User: The target is the PepSY domain-containing protein from Lacticaseibacillus nasuensis.

Target sequence: MKKSLWFSLGIAVLLLAGCQPSTRPTKTPVAQSSTSVAKPTVKLTIDQAWQLFTQQFDGAVVTGMDIEAKHGSEQWEVKGVSKTREYELTLDASSGKVLHSSDEALDADDRNSEYANDAINQDGLEKLTSITKIAENQVGSGTATSWDLDQDDGRTVWEVEINHGTHSTNVKIDAYSGEILDMEQDD

Starting minibinder sequence: DLYERRFYINRMLRKKQREKDKLRRRYMRARRAGASPASLRRIAFRIRNAMNQMQMLIDQLEEVERELA

Predicted complex (target, then binder):
Amino acid sequence: MKKSLWFSLGIAVLLLAGCQPSTRPTKTPVAQSSTSVAKPTVKLTIDQAWQLFTQQFDGAVVTGMDIEAKHGSEQWEVKGVSKTREYELTLDASSGKVLHSSDEALDADDRNSEYANDAINQDGLEKLTSITKIAENQVGSGTATSWDLDQDDGRTVWEVEINHGTHSTNVKIDAYSGEILDMEQDD
Amino acid sequence: DLYERRFYINRMLRKKQREKDKLRRRYMRARRAGASPASLRRIAFRIRNAMNQMQMLIDQLEEVERELA
Repeated sequence: MKKSLWFSLGIAVLLLAGCQPSTRPTKTPVAQSSTSVAKPTVKLTIDQAWQLFTQQFDGAVVTGMDIEAKHGSEQWEVKGVSKTREYELTLDASSGKVLHSSDEALDADDRNSEYANDAINQDGLEKLTSITKIAENQVGSGTATSWDLDQDDGRTVWEVEINHGTHSTNVKIDAYSGEILDMEQDD
Repeated sequence: DLYERRFYINRMLRKKQREKDKLRRRYMRARRAGASPASLRRIAFRIRNAMNQMQMLIDQLEEVERELA
């Protein structure tokens, strides 16, 4: 039972489903006002986190990776599957220490589905530092605070959250080419 | 920390939306492949559950927005 005593605004979320890309170049003059927003110290690269995952779970494919800024407590979350099992690995993003792992059977309806359709190809992925620069430069101000790698209808996409203080902007980026696919400000 | 809660809720909504979209594509693939009615109903239930979880997050977001106003 989830405790959910939250109330509805409705309309704002419906706009997420119908949002248009925004490339309006709004210049924010406060380049230094975000100096108190700590940038994550992520020493473990995408490739290193990936390697730890595949070493832990033989025969698995990676279906997603994410990390968010936590003032030095950053953690890689790596998700993947085999044909019959689902896996999750949580890694300290600085040391690579395994903080949590799970290995569970897939429901009968899920067998082969993610394995066949949602596997991410590691070859050619842009580095996290490159994706971060692309996203921050596109927005022009703010600090990246969340990164989510996933398959989106056959395309491998980074979604990067840029924090401006009271608002954030989400930038979707092709994980191989660095092409900006979408940009949407959370309201 | 109302702003931090709003950031978190919006992140979770984006993740749940992607999950729902993957489940919908899975449903369509399974139907085309001739999956049993029981299997299709189980996938449809997961889609409905994801949509319900999105609605719960929407309700939470609206409360946060009201408190920020």

All structures and binding outcomes discussed here come from computational prediction, not from measurement.

What does Leu13Ile/Gln60Leu do to the binder?

Model: The pair is predicted to be harmless, but no help. Binder position 13 has no steady target contact with either side chain, and Gln60 only grazes the target's Trp6, so neither has much to lose. The starting design remains the current lead.

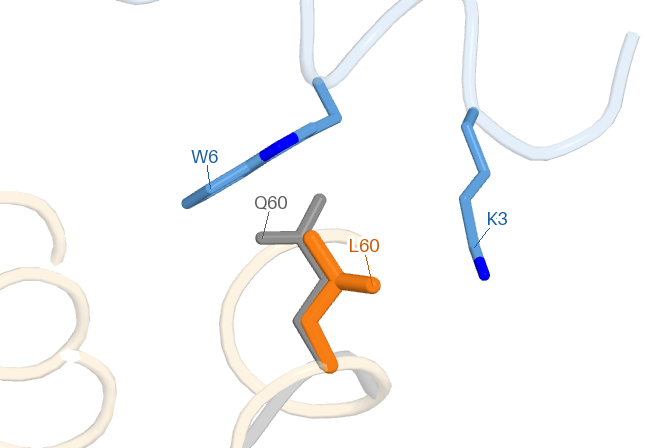
Gln60Leu near target Lys3 and Trp6, with the old binder overlaid on the new pose, the old side chain gray, the new one orange and target residues blue. Only one of the repeated predictions is pictured each time, with dashes for its possible hydrogen bonds; the description keeps to bonds found in a majority of the models.

User: What about Arg18Met/Ile58Ser/Asp59Phe?

Model: This mutant is strongly disfavored by the calculation, which finds no reliable binding mode. In the current lead, Arg18 on the first helix forms salt bridges with the target's Asp148, Asp150 and Glu159, which neutral methionine cannot do. That is a likely cause, although the other mutations, away from the interface, could disturb the second helix.

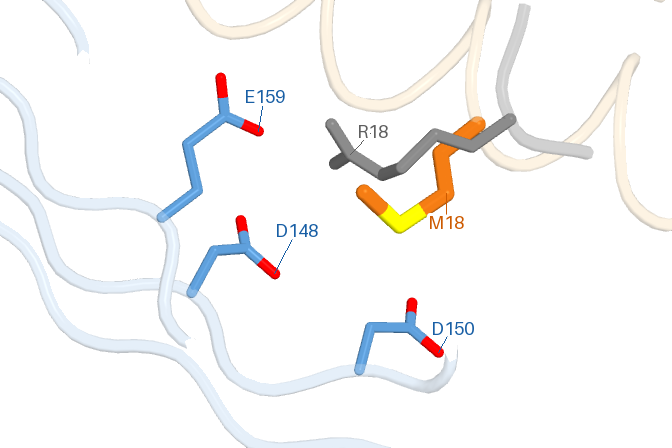
Arg18Met with target Asp148, Asp150 and Glu159.

User: How does Tyr3Leu/Arg14Lys/Glu63Trp fare?

Model: It is predicted to destabilize the complex. The binder's Arg14 pairs with target Glu159, Glu161 and Asp186 and hydrogen-bonds to Asn170, whereas lysine only rests against Asn170. Binder Leu3 still meets target Thr166, and position 63 stays out of contact. Charge alone may therefore be insufficient at position 14, where arginine's broad guanidinium group can reach several partners, but that mutation is not isolated.

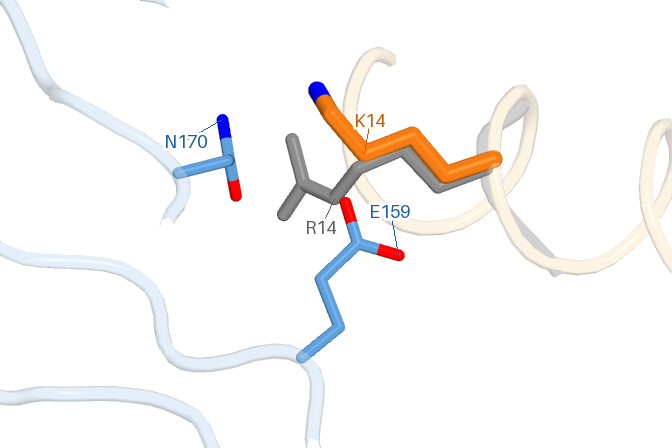
Arg14Lys with target Glu159 and Asn170, the old binder overlaid on the new pose.

User: And Arg46Glu by itself?

Model: The calculation is indifferent to it. A salt bridge from the binder's second helix to the target's Asp110 gives way to like charges close together, and the pose shifts. Tolerating that reversal suggests this bridge is dispensable. The mutation is not kept.

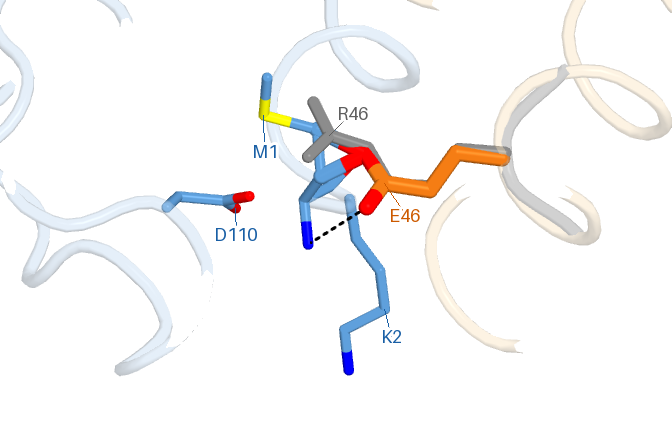
Arg46Glu with target Met1, Lys2 and Asp110, the old binder overlaid on the new pose.

User: What happens with Arg11Leu/Arg18Gln/Arg42Trp?

Model: The combination is predicted to be very harmful, leaving no dependable pose. In the current lead, Arg11 pairs with target Glu68 and Glu161, Arg18 with the acidic cluster around target Asp148, and Arg42 with target Asp109. Neutralizing them all plausibly removes too much attraction, though their shares cannot be separated.

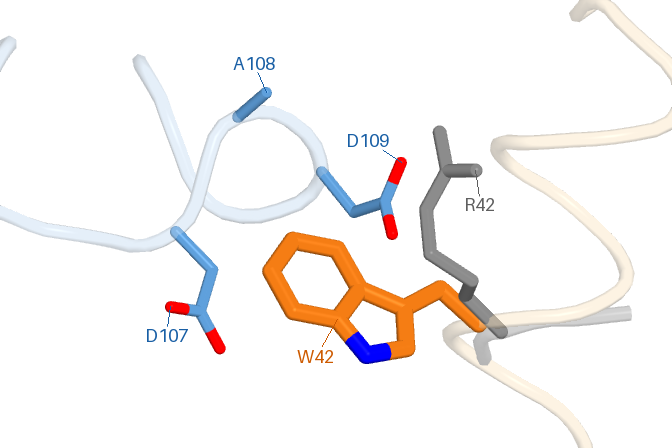
Arg42Trp with target Asp107, Ala108 and Asp109, the mutant overlaid on the earlier pose.

User: What does Arg5Glu/Phe7Ile/Asn10Tyr do?

Model: It is favored by the calculation and becomes the current lead. Binder Ile7 keeps phenylalanine's packing against target Thr166 and His167 but gives up Asn163 and Ser168. Binder Tyr10 lies against target Asp186, as asparagine does, and position 5 has no steady contact. As the pose shifts, target Glu159 loses its salt bridge to binder Arg14 and gains packing from Arg18. The tyrosine ring may offer more surface, but the contacts do not clearly explain the gain.

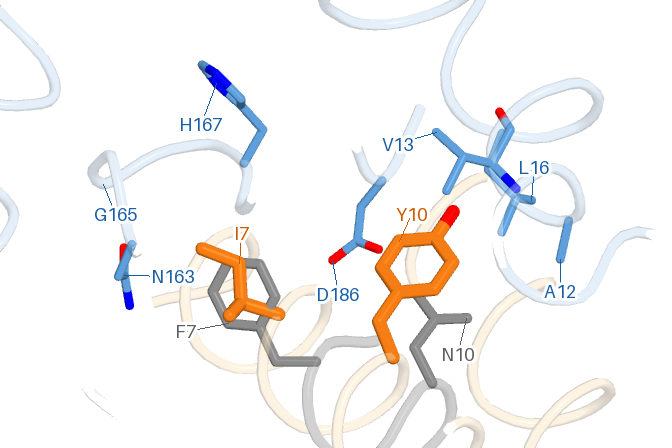
Phe7Ile and Asn10Tyr with target residues including Asn163, Gly165, His167 and Asp186.

User: How about Arg14Glu/Arg26Asp/Glu65Lys?

Model: This is predicted to destabilize the complex severely, and the binder cannot be placed with confidence. Its Arg14 normally pairs with target Glu161 and Asp186, and its Arg26 with target Asp110 and Glu114. Acids at both positions probably turn attraction into repulsion. Binder Glu65 has no steady contact to lose.

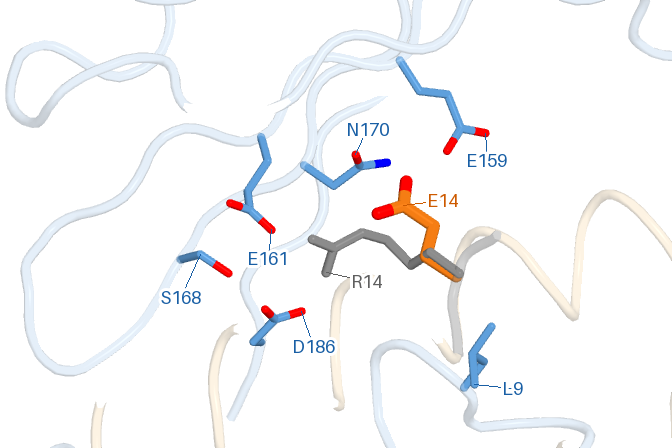
Arg14Glu with target residues including Glu159, Glu161, Asn170 and Asp186, the mutant overlaid on the earlier pose.

User: And Glu65Lys alone?

Model: Alone, it is predicted to be helpful, and it joins the current lead. Lys65, late in the binder's second helix, forms a new salt bridge with the target's terminal Asp187, which glutamate would tend to repel. The shifted pose also brings binder Tyr8 against target Leu14 and lets binder Arg29 hydrogen-bond to target Ser113. This points to the arginine reversals as the previous mutant's problem.

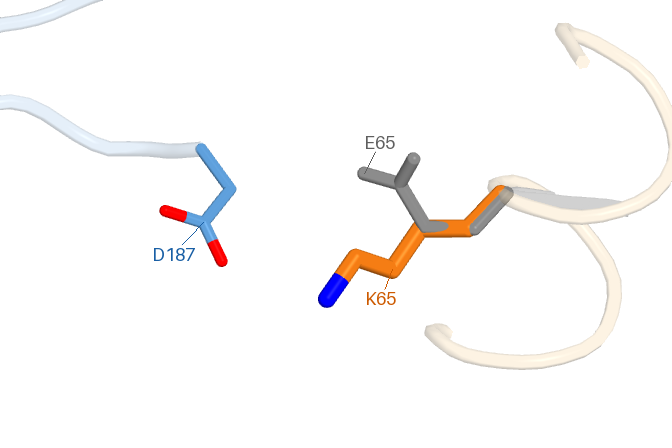
Glu65Lys with target Asp187, the old binder overlaid on the new pose.

User: What is the effect of Arg29Tyr?

Model: It is predicted to be harmless, without benefit, and is not kept. Tyrosine gives up the arginine's hydrogen bond to target Ser113, packing against Asn117 and salt bridge with Asp118. Meanwhile, binder Arg18 and Arg25 gain salt bridges to target Asp150 and Asp152, respectively, which may compensate.

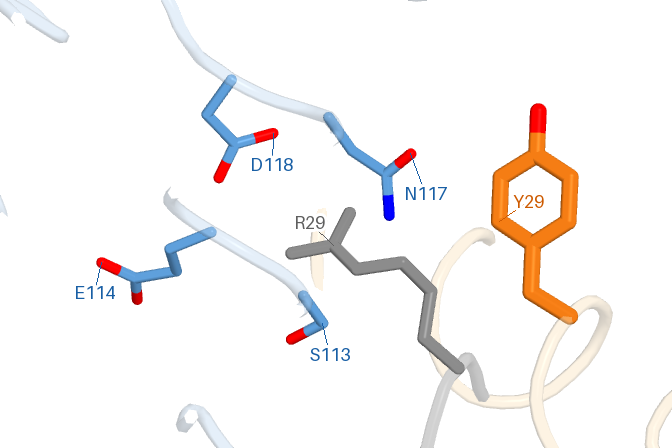
Arg29Tyr with target Ser113, Glu114, Asn117 and Asp118.

User: Where does Arg6Glu/Tyr10Ala come out?

Model: The calculation disfavors it. Binder Arg6 hydrogen-bonds to target His167 and the backbone of Thr166 and Asp187, while binder Tyr10 leans on target Asp186. Both replacements make only glancing contact. Glutamate cannot donate those hydrogen bonds and alanine lacks the ring's reach, so either could contribute.

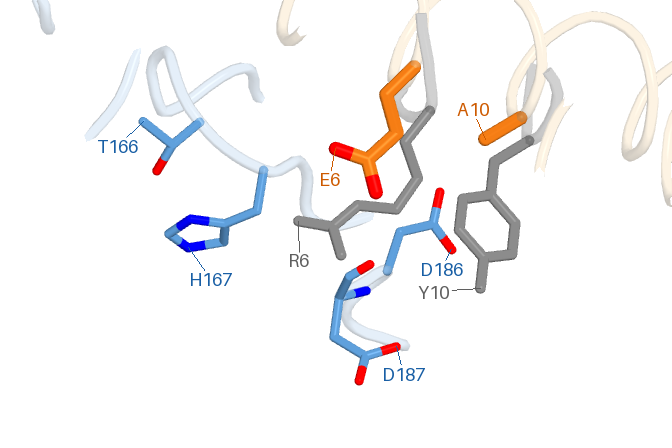
Arg6Glu and Tyr10Ala with target Thr166, His167, Asp186 and Asp187.

User: What about Arg14Gln/Arg29Ala?

Model: A large destabilization is predicted, with no trustworthy pose. Glutamine cannot replace the salt bridges from binder Arg14 to target Glu161 and Asp186. Since position 29 can lose its contacts harmlessly with tyrosine, Arg14Gln is the likelier cause, although alanine need not behave the same way.

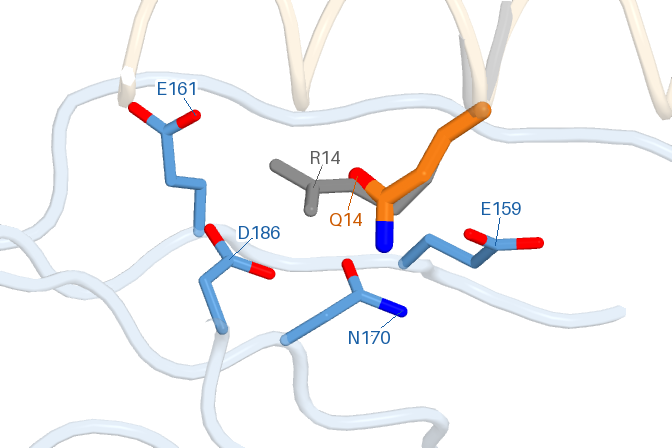
Arg14Gln with target Glu159, Glu161, Asn170 and Asp186, the mutant overlaid on the earlier pose.

User: How does Tyr8Asn compare?

Model: It is neither favored nor disfavored, so the current lead stands. Asparagine loses the tyrosine's packing against target Leu14, suggesting that this contact contributes little.

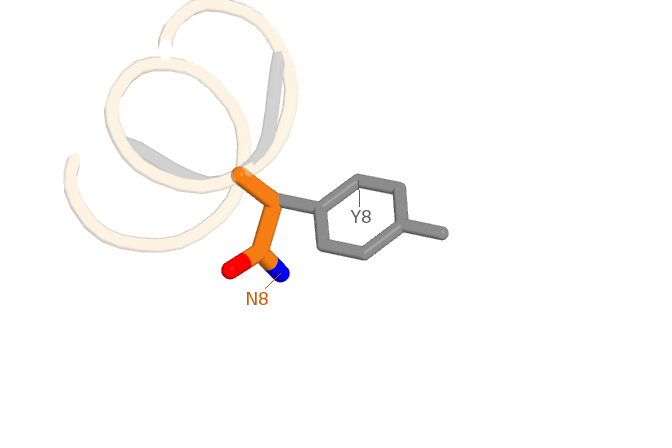
Tyr8Asn, with the old binder overlaid on the new pose and no target residue near enough to draw.

User: And Glu4Ala?

Model: The predicted effect is neutral, and the mutation is not carried forward. Neither side chain at binder position 4 holds a steady target contact. Binder Tyr8 again leaves target Leu14 at no apparent cost.

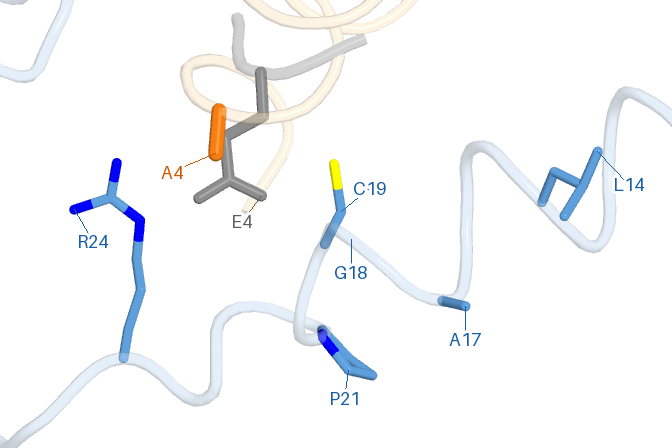
Glu4Ala with target residues including Leu14, Ala17, Pro21 and Arg24.

User: What comes of Tyr8Phe/Arg11Tyr/Ile43Asn?

Model: This mutant is heavily disfavored, and no convincing complex emerges. Binder Arg11 lies against target Ser146 and bridges Glu68 and Glu161, acids that tyrosine has no charge to match. Binder Tyr8 appears dispensable and Ile43 only brushes target Asp110, so losing Arg11 is the leading explanation. Asparagine could also weaken the second helix.

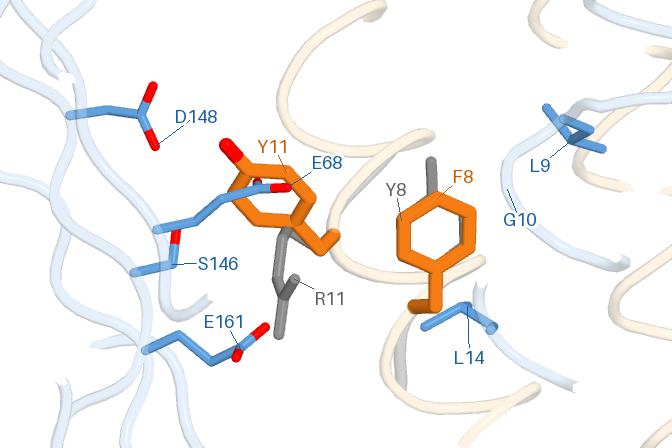
Arg11Tyr and Tyr8Phe with target residues including Leu14, Glu68, Ser146 and Glu161, the mutant overlaid on the earlier pose.

User: How does Glu4Asp/Arg6Phe do?

Model: It is predicted to be very harmful, with no reliable placement of the binder. Phenylalanine cannot supply the hydrogen bonds from binder Arg6 to target Thr166, His167 and Asp187. Both mutants that replace Arg6 fare worse, which suggests those bonds matter, though neither isolates it. Binder position 4 tolerates alanine, but aspartate is less suited to a helix.

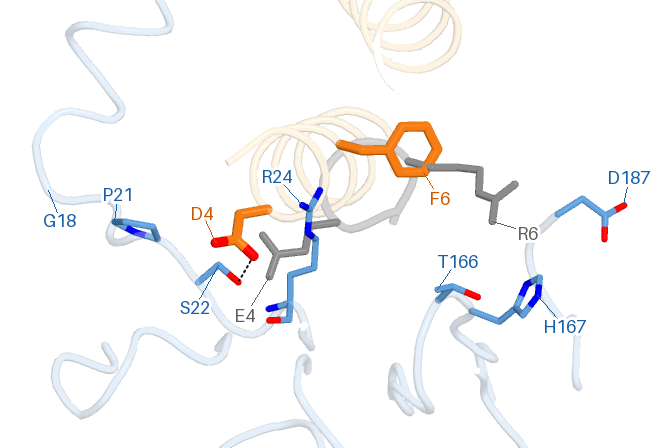
Glu4Asp and Arg6Phe with target residues including Arg24, Thr166, His167 and Asp187.

User: What about Glu5Asp/Ile7Tyr?

Model: The calculation strongly disfavors the pair. In the current lead, Glu5 touches target Ile11, a contact that aspartate loses. Binder Ile7 sits against target His167 and Ser168, whereas tyrosine meets Asn163 and Ser168. The pose shifts, costing binder Arg14 its hydrogen bond to target Asn170 and binder Lys15 its salt bridge to target Asp148. Those losses may matter, but ring size alone is a doubtful explanation, because the starting design accommodates phenylalanine here.

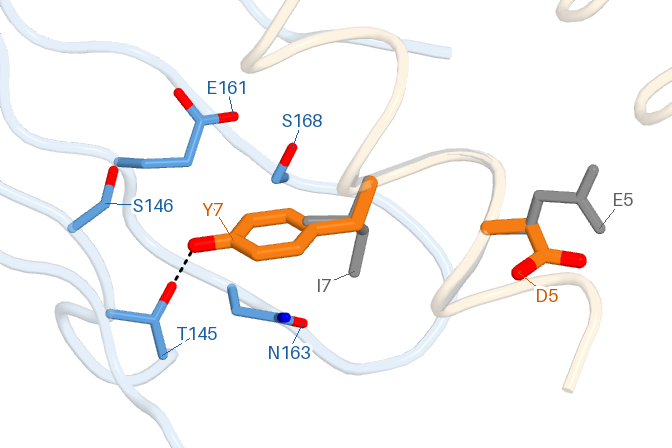
Ile7Tyr and Glu5Asp with target residues including Glu161, Asn163 and Ser168, the old binder overlaid on the new pose.

User: What does Lys22Arg/Leu23Ile do?

Model: It is predicted to stabilize the complex and becomes the current lead. Binder Arg22 keeps the lysine's salt bridge with target Asp150, and position 23 remains out of contact. In the adjusted pose, binder Ile43 settles against target Asp109 and binder Arg46 gains a salt bridge to target Asp107. The benefit may come from this seating of the second helix, but neither mutation can be credited alone.

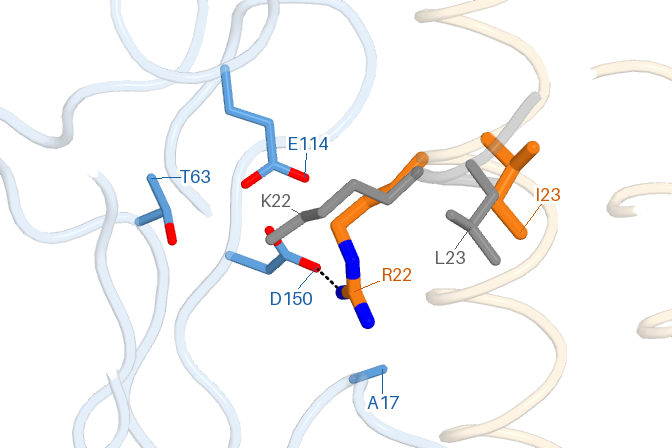
Lys22Arg and Leu23Ile with target Ala17, Thr63, Glu114 and Asp150.

User: Which design is best overall, and what does this target want from a binder?

Model: The best carries Arg5Glu/Phe7Ile/Asn10Tyr/Lys22Arg/Leu23Ile/Glu65Lys. The calculation favors it far above the start, and its interface is predicted with confidence.

Final sequence: DLYEERIYIYRMLRKKQREKDRIRRRYMRARRAGASPASLRRIAFRIRNAMNQMQMLIDQLEEVKRELA

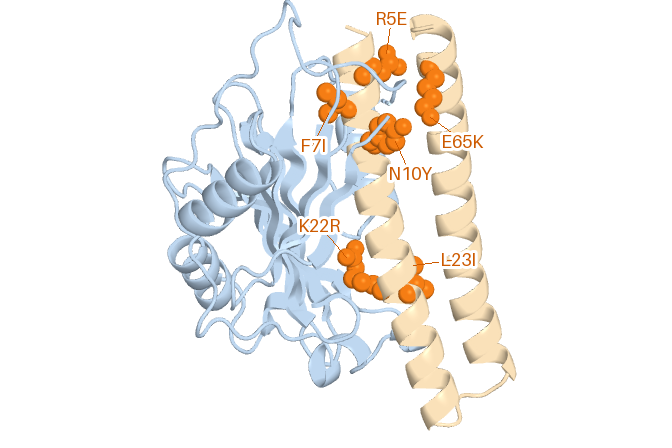
The whole final complex, with the target pale blue, the binder pale orange and side chains that differ from the start as orange spheres.

The predictions favor a positively charged helical face laid along the target's acidic surface. Its apparent core is binder Arg11 against target Glu68 and Glu161, Arg14 against target Glu161, Asn170 and Asp186, and Arg18 against target Asp148 and Glu159. Every mutant replacing one of these is disfavored, though always alongside other mutations. Binder Lys15, Arg22 and Arg26 extend the charge pairing, and Arg42 and Arg46 meet the acids around target Asp109. Lysine is favored over glutamate at binder position 65, although its salt bridge is not among the final design's steady contacts.

Near the target's 166–168 stretch and C-terminus, the favored binder has a hydrogen-bonding arginine at position 6, with isoleucine at 7 and tyrosine at 10 for packing. Binder positions 4, 8, 13, 29, 46 and 60 each tolerate a substitution, so not every modelled contact is essential. The predictions argue against neutral or acidic replacements for the core arginines or Arg6, and for caution with lysine at 14, tyrosine at 7 and alanine at 10.